This site asks a binder to deal with oily and charged chemistry at close quarters. On the target, a DUF3303 domain-containing protein from Syntrophoarchaeum, a loop running between a helix and a strand mixes aromatic rings with glutamates and backbone groups that need hydrogen-bond partners. A nanobody meets it with CDR1 and CDR3. All structures and changes in binding described here come from computation, not experiment.

Target: MRRSETLINYINGGAVKYISRRDEMLFVIEISVAPERRDEIFERVKRWEFPEEVRTLAKVVKIGENAMILIVDVPDVSTLTKLTAPFSDIATFRISPALRWEDIKALMSGYNNPKTS

Starting nanobody, our first baseline: QVQLQESGGGLVQPGGSLRLSCAASGRINRNYIMGWFRQAPGKGREFVASISYDGSDIDYTDSVKGRFTISRDNAKNTMYLQMNNLKPEDTATYYCARAHFLFAGFTDDTVSHWGQGTQVTVSS

The two are predicted to dock like this:
């Protein structure tokens, strides 16, 4: 059984959560590299180990730009540093938190129908 | 550092079968595509087959379609190439390879990790 579970709280001390799975967090990441640095980043990526805890849901290349967009699930925000820090000197990262459409629909239903209590 | 080790090569008659294995020394990384290349004497290294982590994206070079089957067992950190109906033109050194899924294509230039190679010889 290899579910990622993070023990956040359990009954001791009044918390009601017993075991909390580490929720995956969704991000949209745009990575941009200057054209003259393309060979350098290619070689650096070849020697670098992509963090195994990242799950990539989509990747696209922006046509006419030296840029890529990734949609990723990660276990925590600190995992994003593993993606950015090795390249912070040659690449620009634009990172936005995101929700799946299904999750936004559920949230907006609660918002549009506030409890009367 | 991941290391790749091939096994299962050998001498076989035309029409025969071999199964190549590639064991990875590190833990499974879902963000890598694995595959096989081969190099016949006097020729460049050519793509044979590739497989994504979950097996959903599998490619073969045209000359092996229907005869070769790539598979992987992530629990064992091992990839396989089942080679059936072998022909003399399949004679080559076969290399296990791993590339970032971020690269465009699975080519000699995009591979980040190579095995040492295993010889396959198809001869009557």
């Amino acid at each position: 059984m290899r579910r990622s579970e993070t023990l956040i709280n359990y009954i001791n001390g009044g918390a009601v959560k017993y075991i909390s799975r580490r929720d995956e967090m969704l991000f949209v990441i745009e990575i941009s590299v200057a054209p003259e640095r393309r060979d350098e980043i290619f070689e650096r990526v070849k020697r670098w180990e992509f963090p195994e805890e990242v799950r990539t849901l989509a990747k696209v290349v922006k046509i006419g730009e030296n840029a890529m967009i990734l949609i990723v699930d990660v276990p925590d925000v600190s995992t994003l540093t593993k993606l950015t820090a090795p390249f912070s000197d040659i690449a620009t990262f634009r990172i936005s938190p995101a929700l799946r459409w299904e999750d936004i629909k559920a949230l907006m239903s609660g918002y549009n129908n506030p409890k009367t209590s | 550092q991941v290391q790749l080790q091939e096994s299962g090569g050998g001498l076989v008659q035309p029409g025969g079968s071999l199964r190549l294995s590639c064991a990875a020394s590190g833990r499974i990384n879902r963000n890598y595509i694995m595959g096989w290349f081969r190099q016949a004497p006097g020729k460049g290294r050519e793509f044979v087959a590739s497989i994504s982590y979950d097996g959903s994206d599998i490619d073969y070079t045209d000359s092996v379609k229907g005869r070769f089957t790539i598979s992987r067992d992530n629990a064992k950190n091992t990839m396989y190439l089942q080679m059936n109906n072998l022909k003399p033109e399949d004679t080559a050194t076969y290399y296990c390879a791993r590339a970032h899924f971020l690269f465009a294509g699975f080519t000699d230039d995009t591979v980040s990790h190579w095995g040492q190679g295993t010889q396959v010889t198809v001869s009557s």

Numbering is sequential along each chain, rather than by an antibody scheme. Substitutions are always in the binder.

## Ile28 and Asp108

Ile28 to Pro in CDR1 comes with Asp108 to Glu in CDR3. The isoleucine only grazes the target's Glu52, and the aspartate has no lasting contact. The pair is predicted to be helpful and becomes the baseline. Neither new residue adds a contact, while the binder's His100 and Phe101 lose packing on target Val45 and Phe50, respectively. Proline might stiffen CDR1, but the contacts explain nothing, and neither substitution can be credited alone.

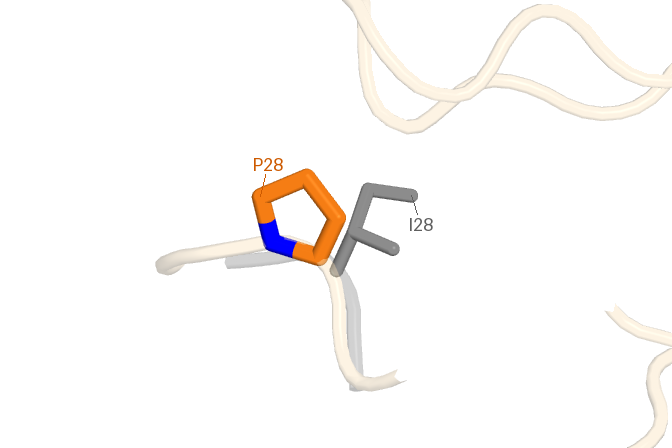
Ile28 to Pro, with the old side chain gray and the new one orange; target residues, blue in these close-ups, are too distant to appear here. In every panel, a dashed line is a polar contact in that particular model; only those that persist from model to model count as bonds in the text.

## Tyr32 and Val111

This candidate combines Tyr32 to Phe with Val111 to Pro. The tyrosine hydrogen-bonds to the backbone of target Trp48 and Phe50 and rests against Glu49 and Phe50; the valine just brushes Lys46. It ranks far worse, with no reliable pose. Losing the hydroxyl could be responsible, as could a proline constraining CDR3.

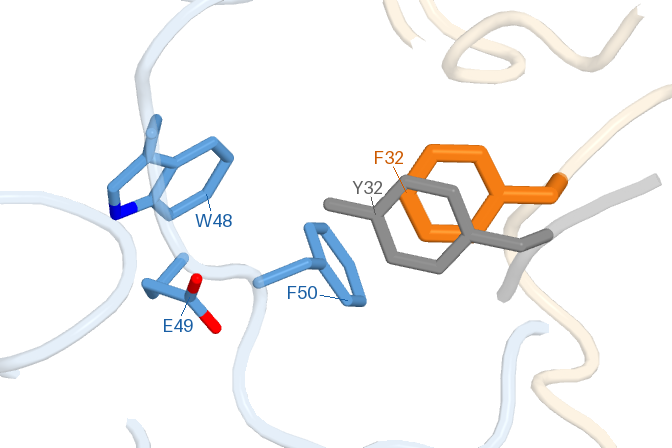
Tyr32 to Phe beside target Trp48, Glu49 and Phe50.

## Arg98

Arg98 to Lys alters the CDR3 residue that forms a salt bridge with target Glu49. The substitution is predicted to be harmful. Lysine makes no stable contact, although the binder's Tyr32 picks up a hydrogen bond to Glu49. Charge alone seems insufficient: the bridge probably needs arginine's reach and broad guanidinium group.

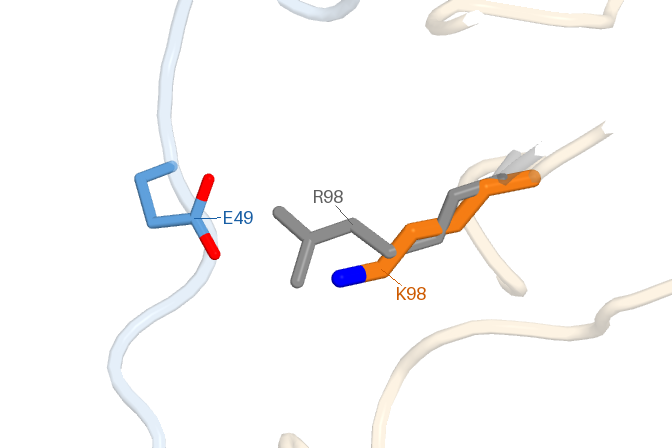
Arg98 to Lys near target Glu49.

## Tyr32 and Leu102

Tyr32 to Thr changes the residue bonded to the target loop's backbone, and Leu102 to Phe changes one lying against target Phe50, Lys59 and Leu70. Together they rank far worse, and the complex cannot be modelled with confidence. Threonine may fall short of the loop, or phenylalanine may crowd its neighbors; this candidate cannot separate the two.

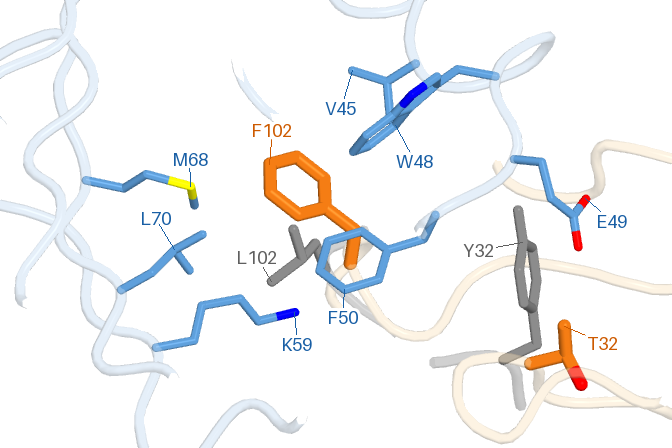
Leu102 to Phe and Tyr32 to Thr, with target residues including Trp48, Phe50, Lys59 and Leu70.

## Asn31 and Phe101

Next come Asn31 to Tyr and Phe101 to Trp. Asn31 touches target Phe50 and hydrogen-bonds to the backbone of Pro51 and Val54. Phe101 lies on Thr56 and Lys59, with a backbone hydrogen bond to the latter. The candidate ranks worse. Tyr31 trades the Pro51 bond for bonds to Thr56, and Trp101 adds packing on Phe50. However, the binder's Asn29 and Tyr32 each lose a bond to the target backbone, so the added bulk may be displacing CDR1.

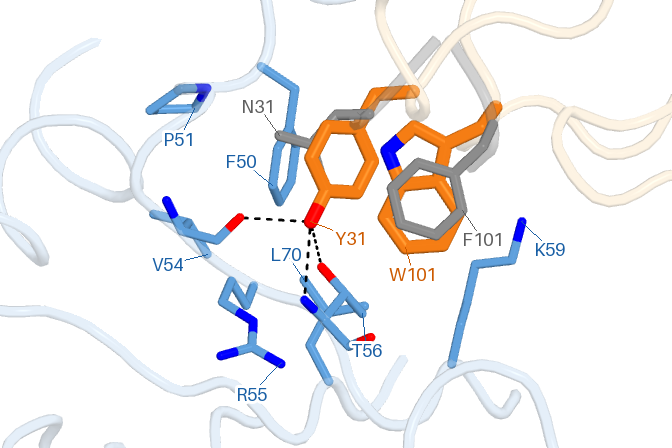
Asn31 to Tyr and Phe101 to Trp among target residues including Phe50, Pro51, Val54, Thr56 and Lys59.

## Asn29 and Phe103

Asn29 to Leu is paired with Phe103 to Val. The asparagine hydrogen-bonds to target Glu49 and the Phe50 backbone and touches Glu52; the phenylalanine covers Phe42, Val45 and Lys46 on the helix. The combination is predicted to be harmless, though no gain, and the baseline stays. Leu29 has no persistent contact, and Val103 keeps only Val45. New contacts may compensate, including binder Tyr32 with target Glu49 and binder Tyr53 with target Thr56.

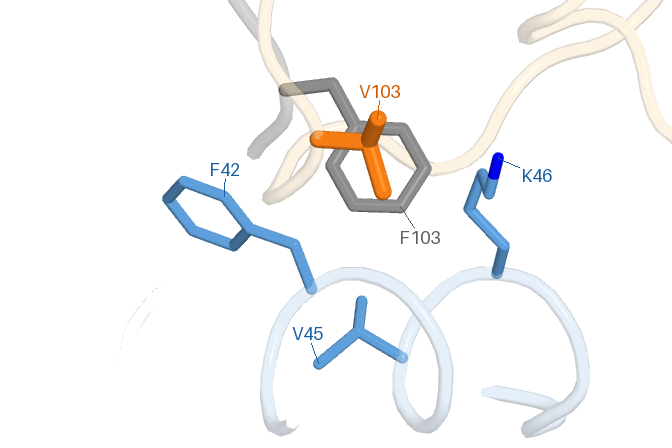
Phe103 to Val against target Phe42, Val45 and Lys46.

## Asn31

Asn31 to Thr replaces the partner of the target's Pro51 and Val54 backbone. The ranking is essentially unchanged, and the baseline keeps asparagine. Threonine still lies against Phe50 and bonds to that residue's backbone instead. A small polar side chain can apparently find more than one partner in this loop.

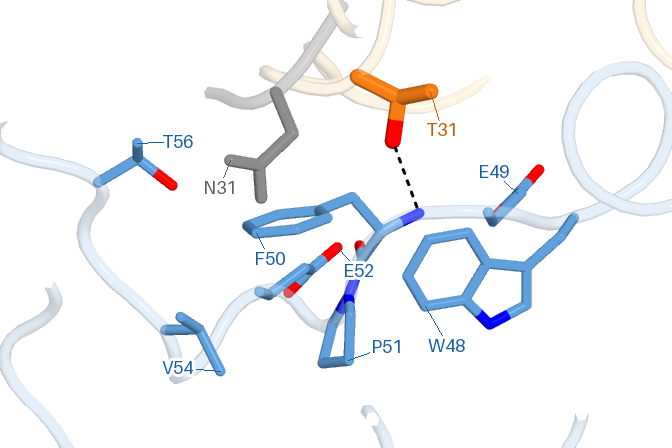
Asn31 to Thr beside the target loop, including Phe50, Pro51 and Val54.

## Leu102

Leu102 to Thr shortens the side chain that touches target Phe50, Lys59 and Leu70. This ranks worse. Thr102 stays against Lys59 and makes a backbone hydrogen bond to it, but leaves Phe50 and Leu70. That bond probably cannot repay the lost hydrophobic fit.

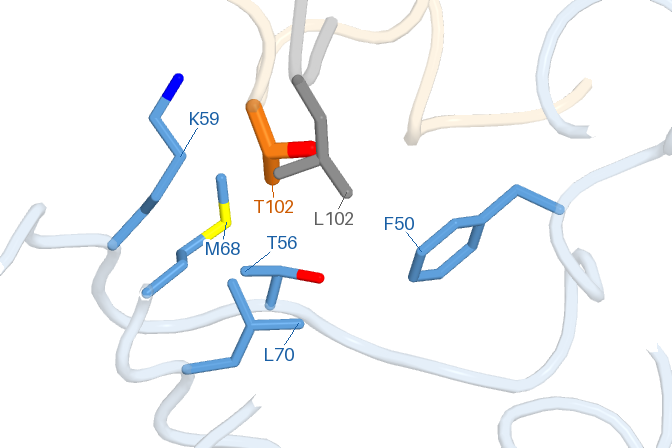
Leu102 to Thr, with target residues including Phe50, Lys59 and Leu70.

## Asn31 again

Asn31 to Leu puts a hydrocarbon of similar size where the amide bonds to target Pro51 and Val54. It is predicted to be very harmful, leaving no trustworthy pose. Since threonine is tolerated, the likely problem is that leucine covers backbone groups without offering them a hydrogen bond. Even tyrosine, in its poorer double substitution, can bond here and retains a pose.

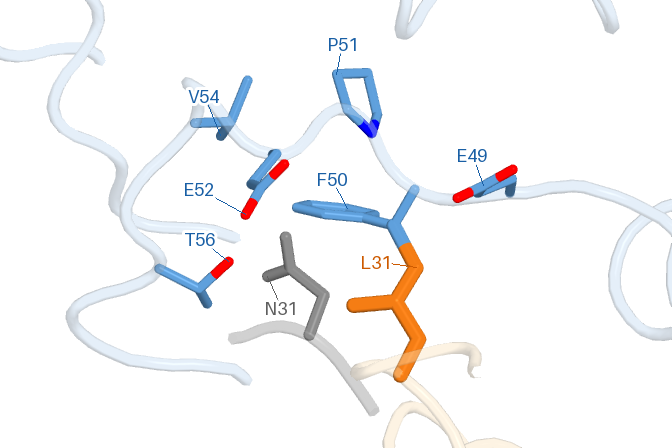
Asn31 to Leu next to target residues including Phe50, Pro51 and Val54.

## Tyr32

Tyr32 to Trp enlarges the ring that lies on target Glu49 and Phe50 and bonds to the loop's backbone. The candidate ranks worse. Tryptophan only skims Lys46, Trp48 and Glu49, both backbone bonds are gone, and the binder's Asn31 loses its bond to Pro51. The loop seems to suit a hydroxyl held at tyrosine's particular reach, which also fits the pairs containing Phe32 and Thr32.

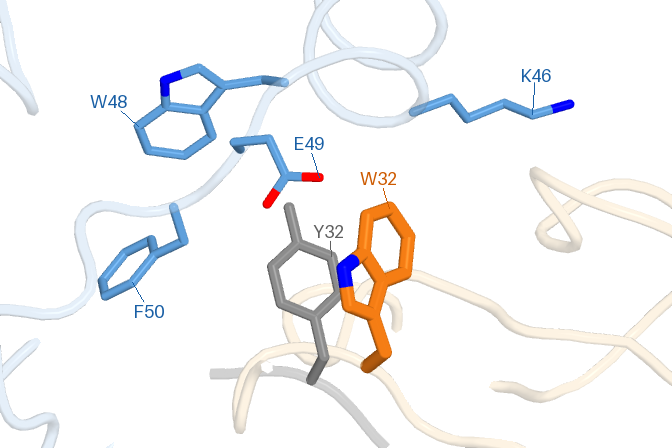
Tyr32 to Trp with target Lys46, Trp48, Glu49 and Phe50.

## Thr110

Thr110 to Pro changes a CDR3 residue in light contact with target Phe42 and Lys46. The prediction is that it is harmful. Proline makes no lasting contact and the pose shifts: the binder's Phe103 loses its packing on Lys46, and Asp109 its backbone bond to the same residue. Proline probably reshapes the stretch of CDR3 facing the helix.

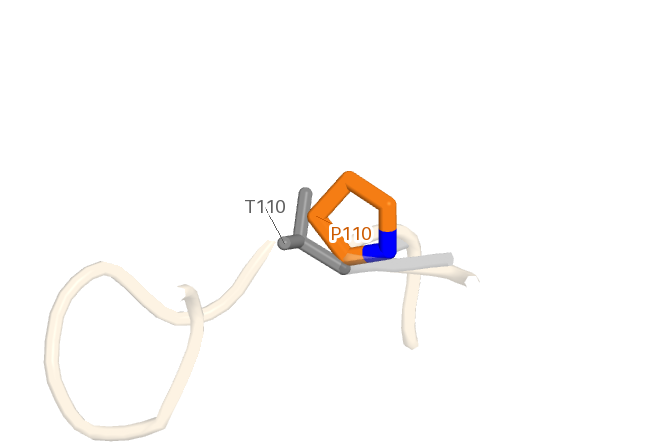
Thr110 to Pro, with the old binder overlaid on the new pose and no target residue near enough to draw.

## His100

His100 to Asn alters a CDR3 residue whose baseline contact is with target Phe50. This candidate ranks far better and becomes the baseline. Asparagine keeps that contact, the binder's Phe101 regains Phe50, and Leu102 lets go of Lys59. The smaller side chain may let CDR3 settle around Phe50, though such modest contact changes hardly explain so large a gain.

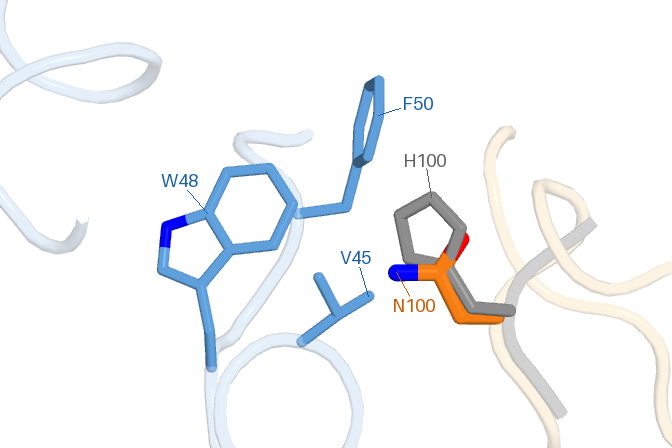
His100 to Asn near target Val45, Trp48 and Phe50.

## Asn100

Asn100 to Lys puts a long, charged side chain at the same spot against target Phe50. It ranks far worse, despite new hydrogen bonds to the backbone of Val45, Lys46 and Trp48. The binder's Tyr32 loses its bond to Trp48, and Phe101 comes off Phe50. Lysine may be costly to bury and may crowd its neighbors. Of the three residues tried here, the smallest fares best.

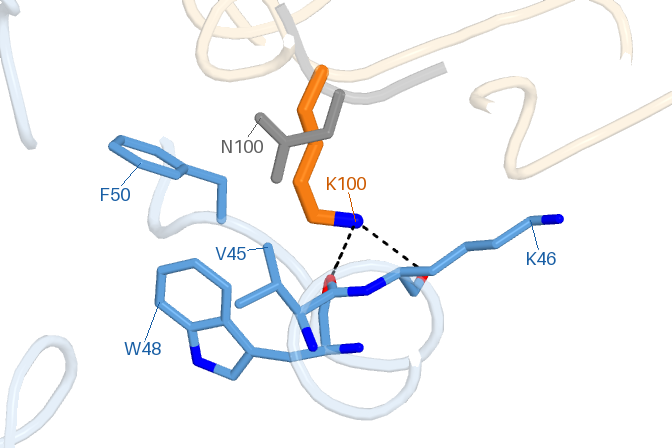
Asn100 to Lys among target Val45, Lys46, Trp48 and Phe50.

## Leu102 again

Leu102 to Tyr enlarges the residue now resting on target Phe50 and Leu70. The substitution is predicted to be harmful. Tyrosine lies on Val45 and Met68 instead and makes a backbone hydrogen bond to Lys59. Like threonine, it gives up both of leucine's hydrophobic partners, suggesting that this spot prefers a medium-sized aliphatic group. The earlier pair containing Phe102 is consistent with that.

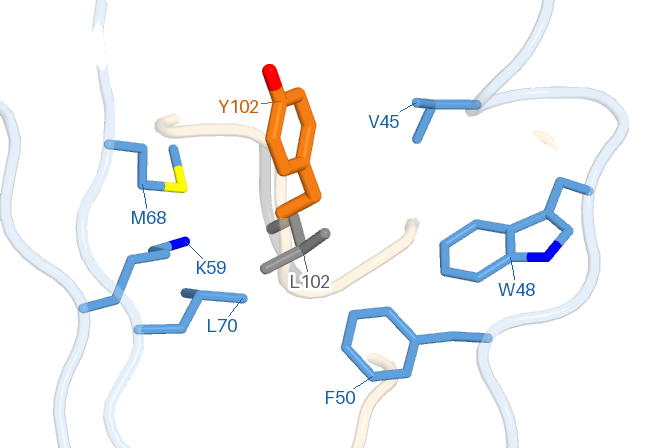
Leu102 to Tyr, with target residues including Val45, Phe50, Met68 and Leu70.

## Arg27

Arg27 to Gln neutralizes the CDR1 residue that forms a salt bridge with target Glu52. It is predicted to be harmless but no improvement, so the baseline keeps arginine. Glutamine has no steady partner, while the binder's Arg30 takes over the bridge, which probably cushions the loss.

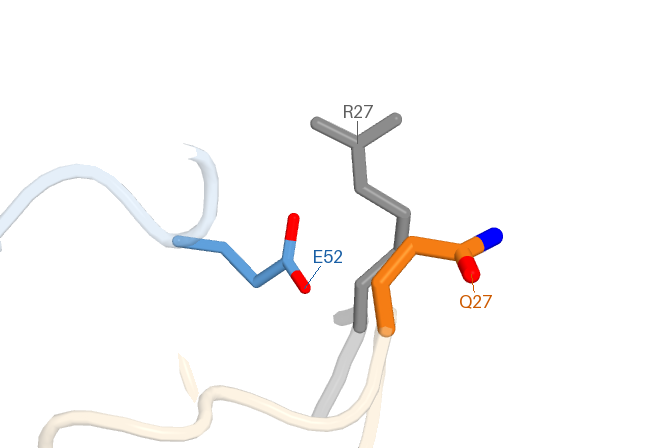
Arg27 to Gln beside target Glu52.

## What this target wants

The best design carries Ile28 to Pro, Asp108 to Glu and His100 to Asn. It ranks far better than the start, and its predicted interface is moderately confident.

Best design: QVQLQESGGGLVQPGGSLRLSCAASGRPNRNYIMGWFRQAPGKGREFVASISYDGSDIDYTDSVKGRFTISRDNAKNTMYLQMNNLKPEDTATYYCARANFLFAGFTEDTVSHWGQGTQVTVSS

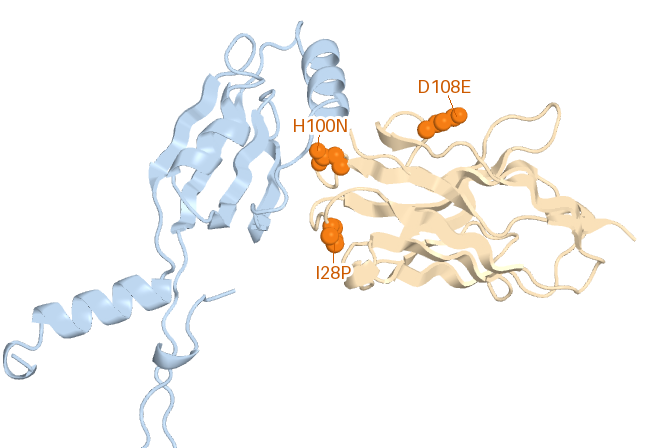
The whole complex, with the target pale blue, the binder pale orange and the side chains that differ from the start as orange spheres.

The predictions favor a binder that surrounds target Phe50 while satisfying the backbone next to it. In CDR1, that means tyrosine at 32 and a small hydrogen-bonding residue, asparagine or threonine, at 31. In CDR3, they favor arginine at 98 for target Glu49, compact neutral asparagine at 100, and leucine at 102 against Phe50 and Leu70. Phe101 also lies on Phe50, but is never varied alone. Binder position 27 looks more forgiving, as do 29 and 103 when changed together.

The models argue against leucine at 31, tryptophan at 32, lysine at 98 or 100, threonine or tyrosine at 102, and proline at 110. Extra bulk and new hydrogen bonds tend not to pay when they disturb the fit around the target's Phe50 loop.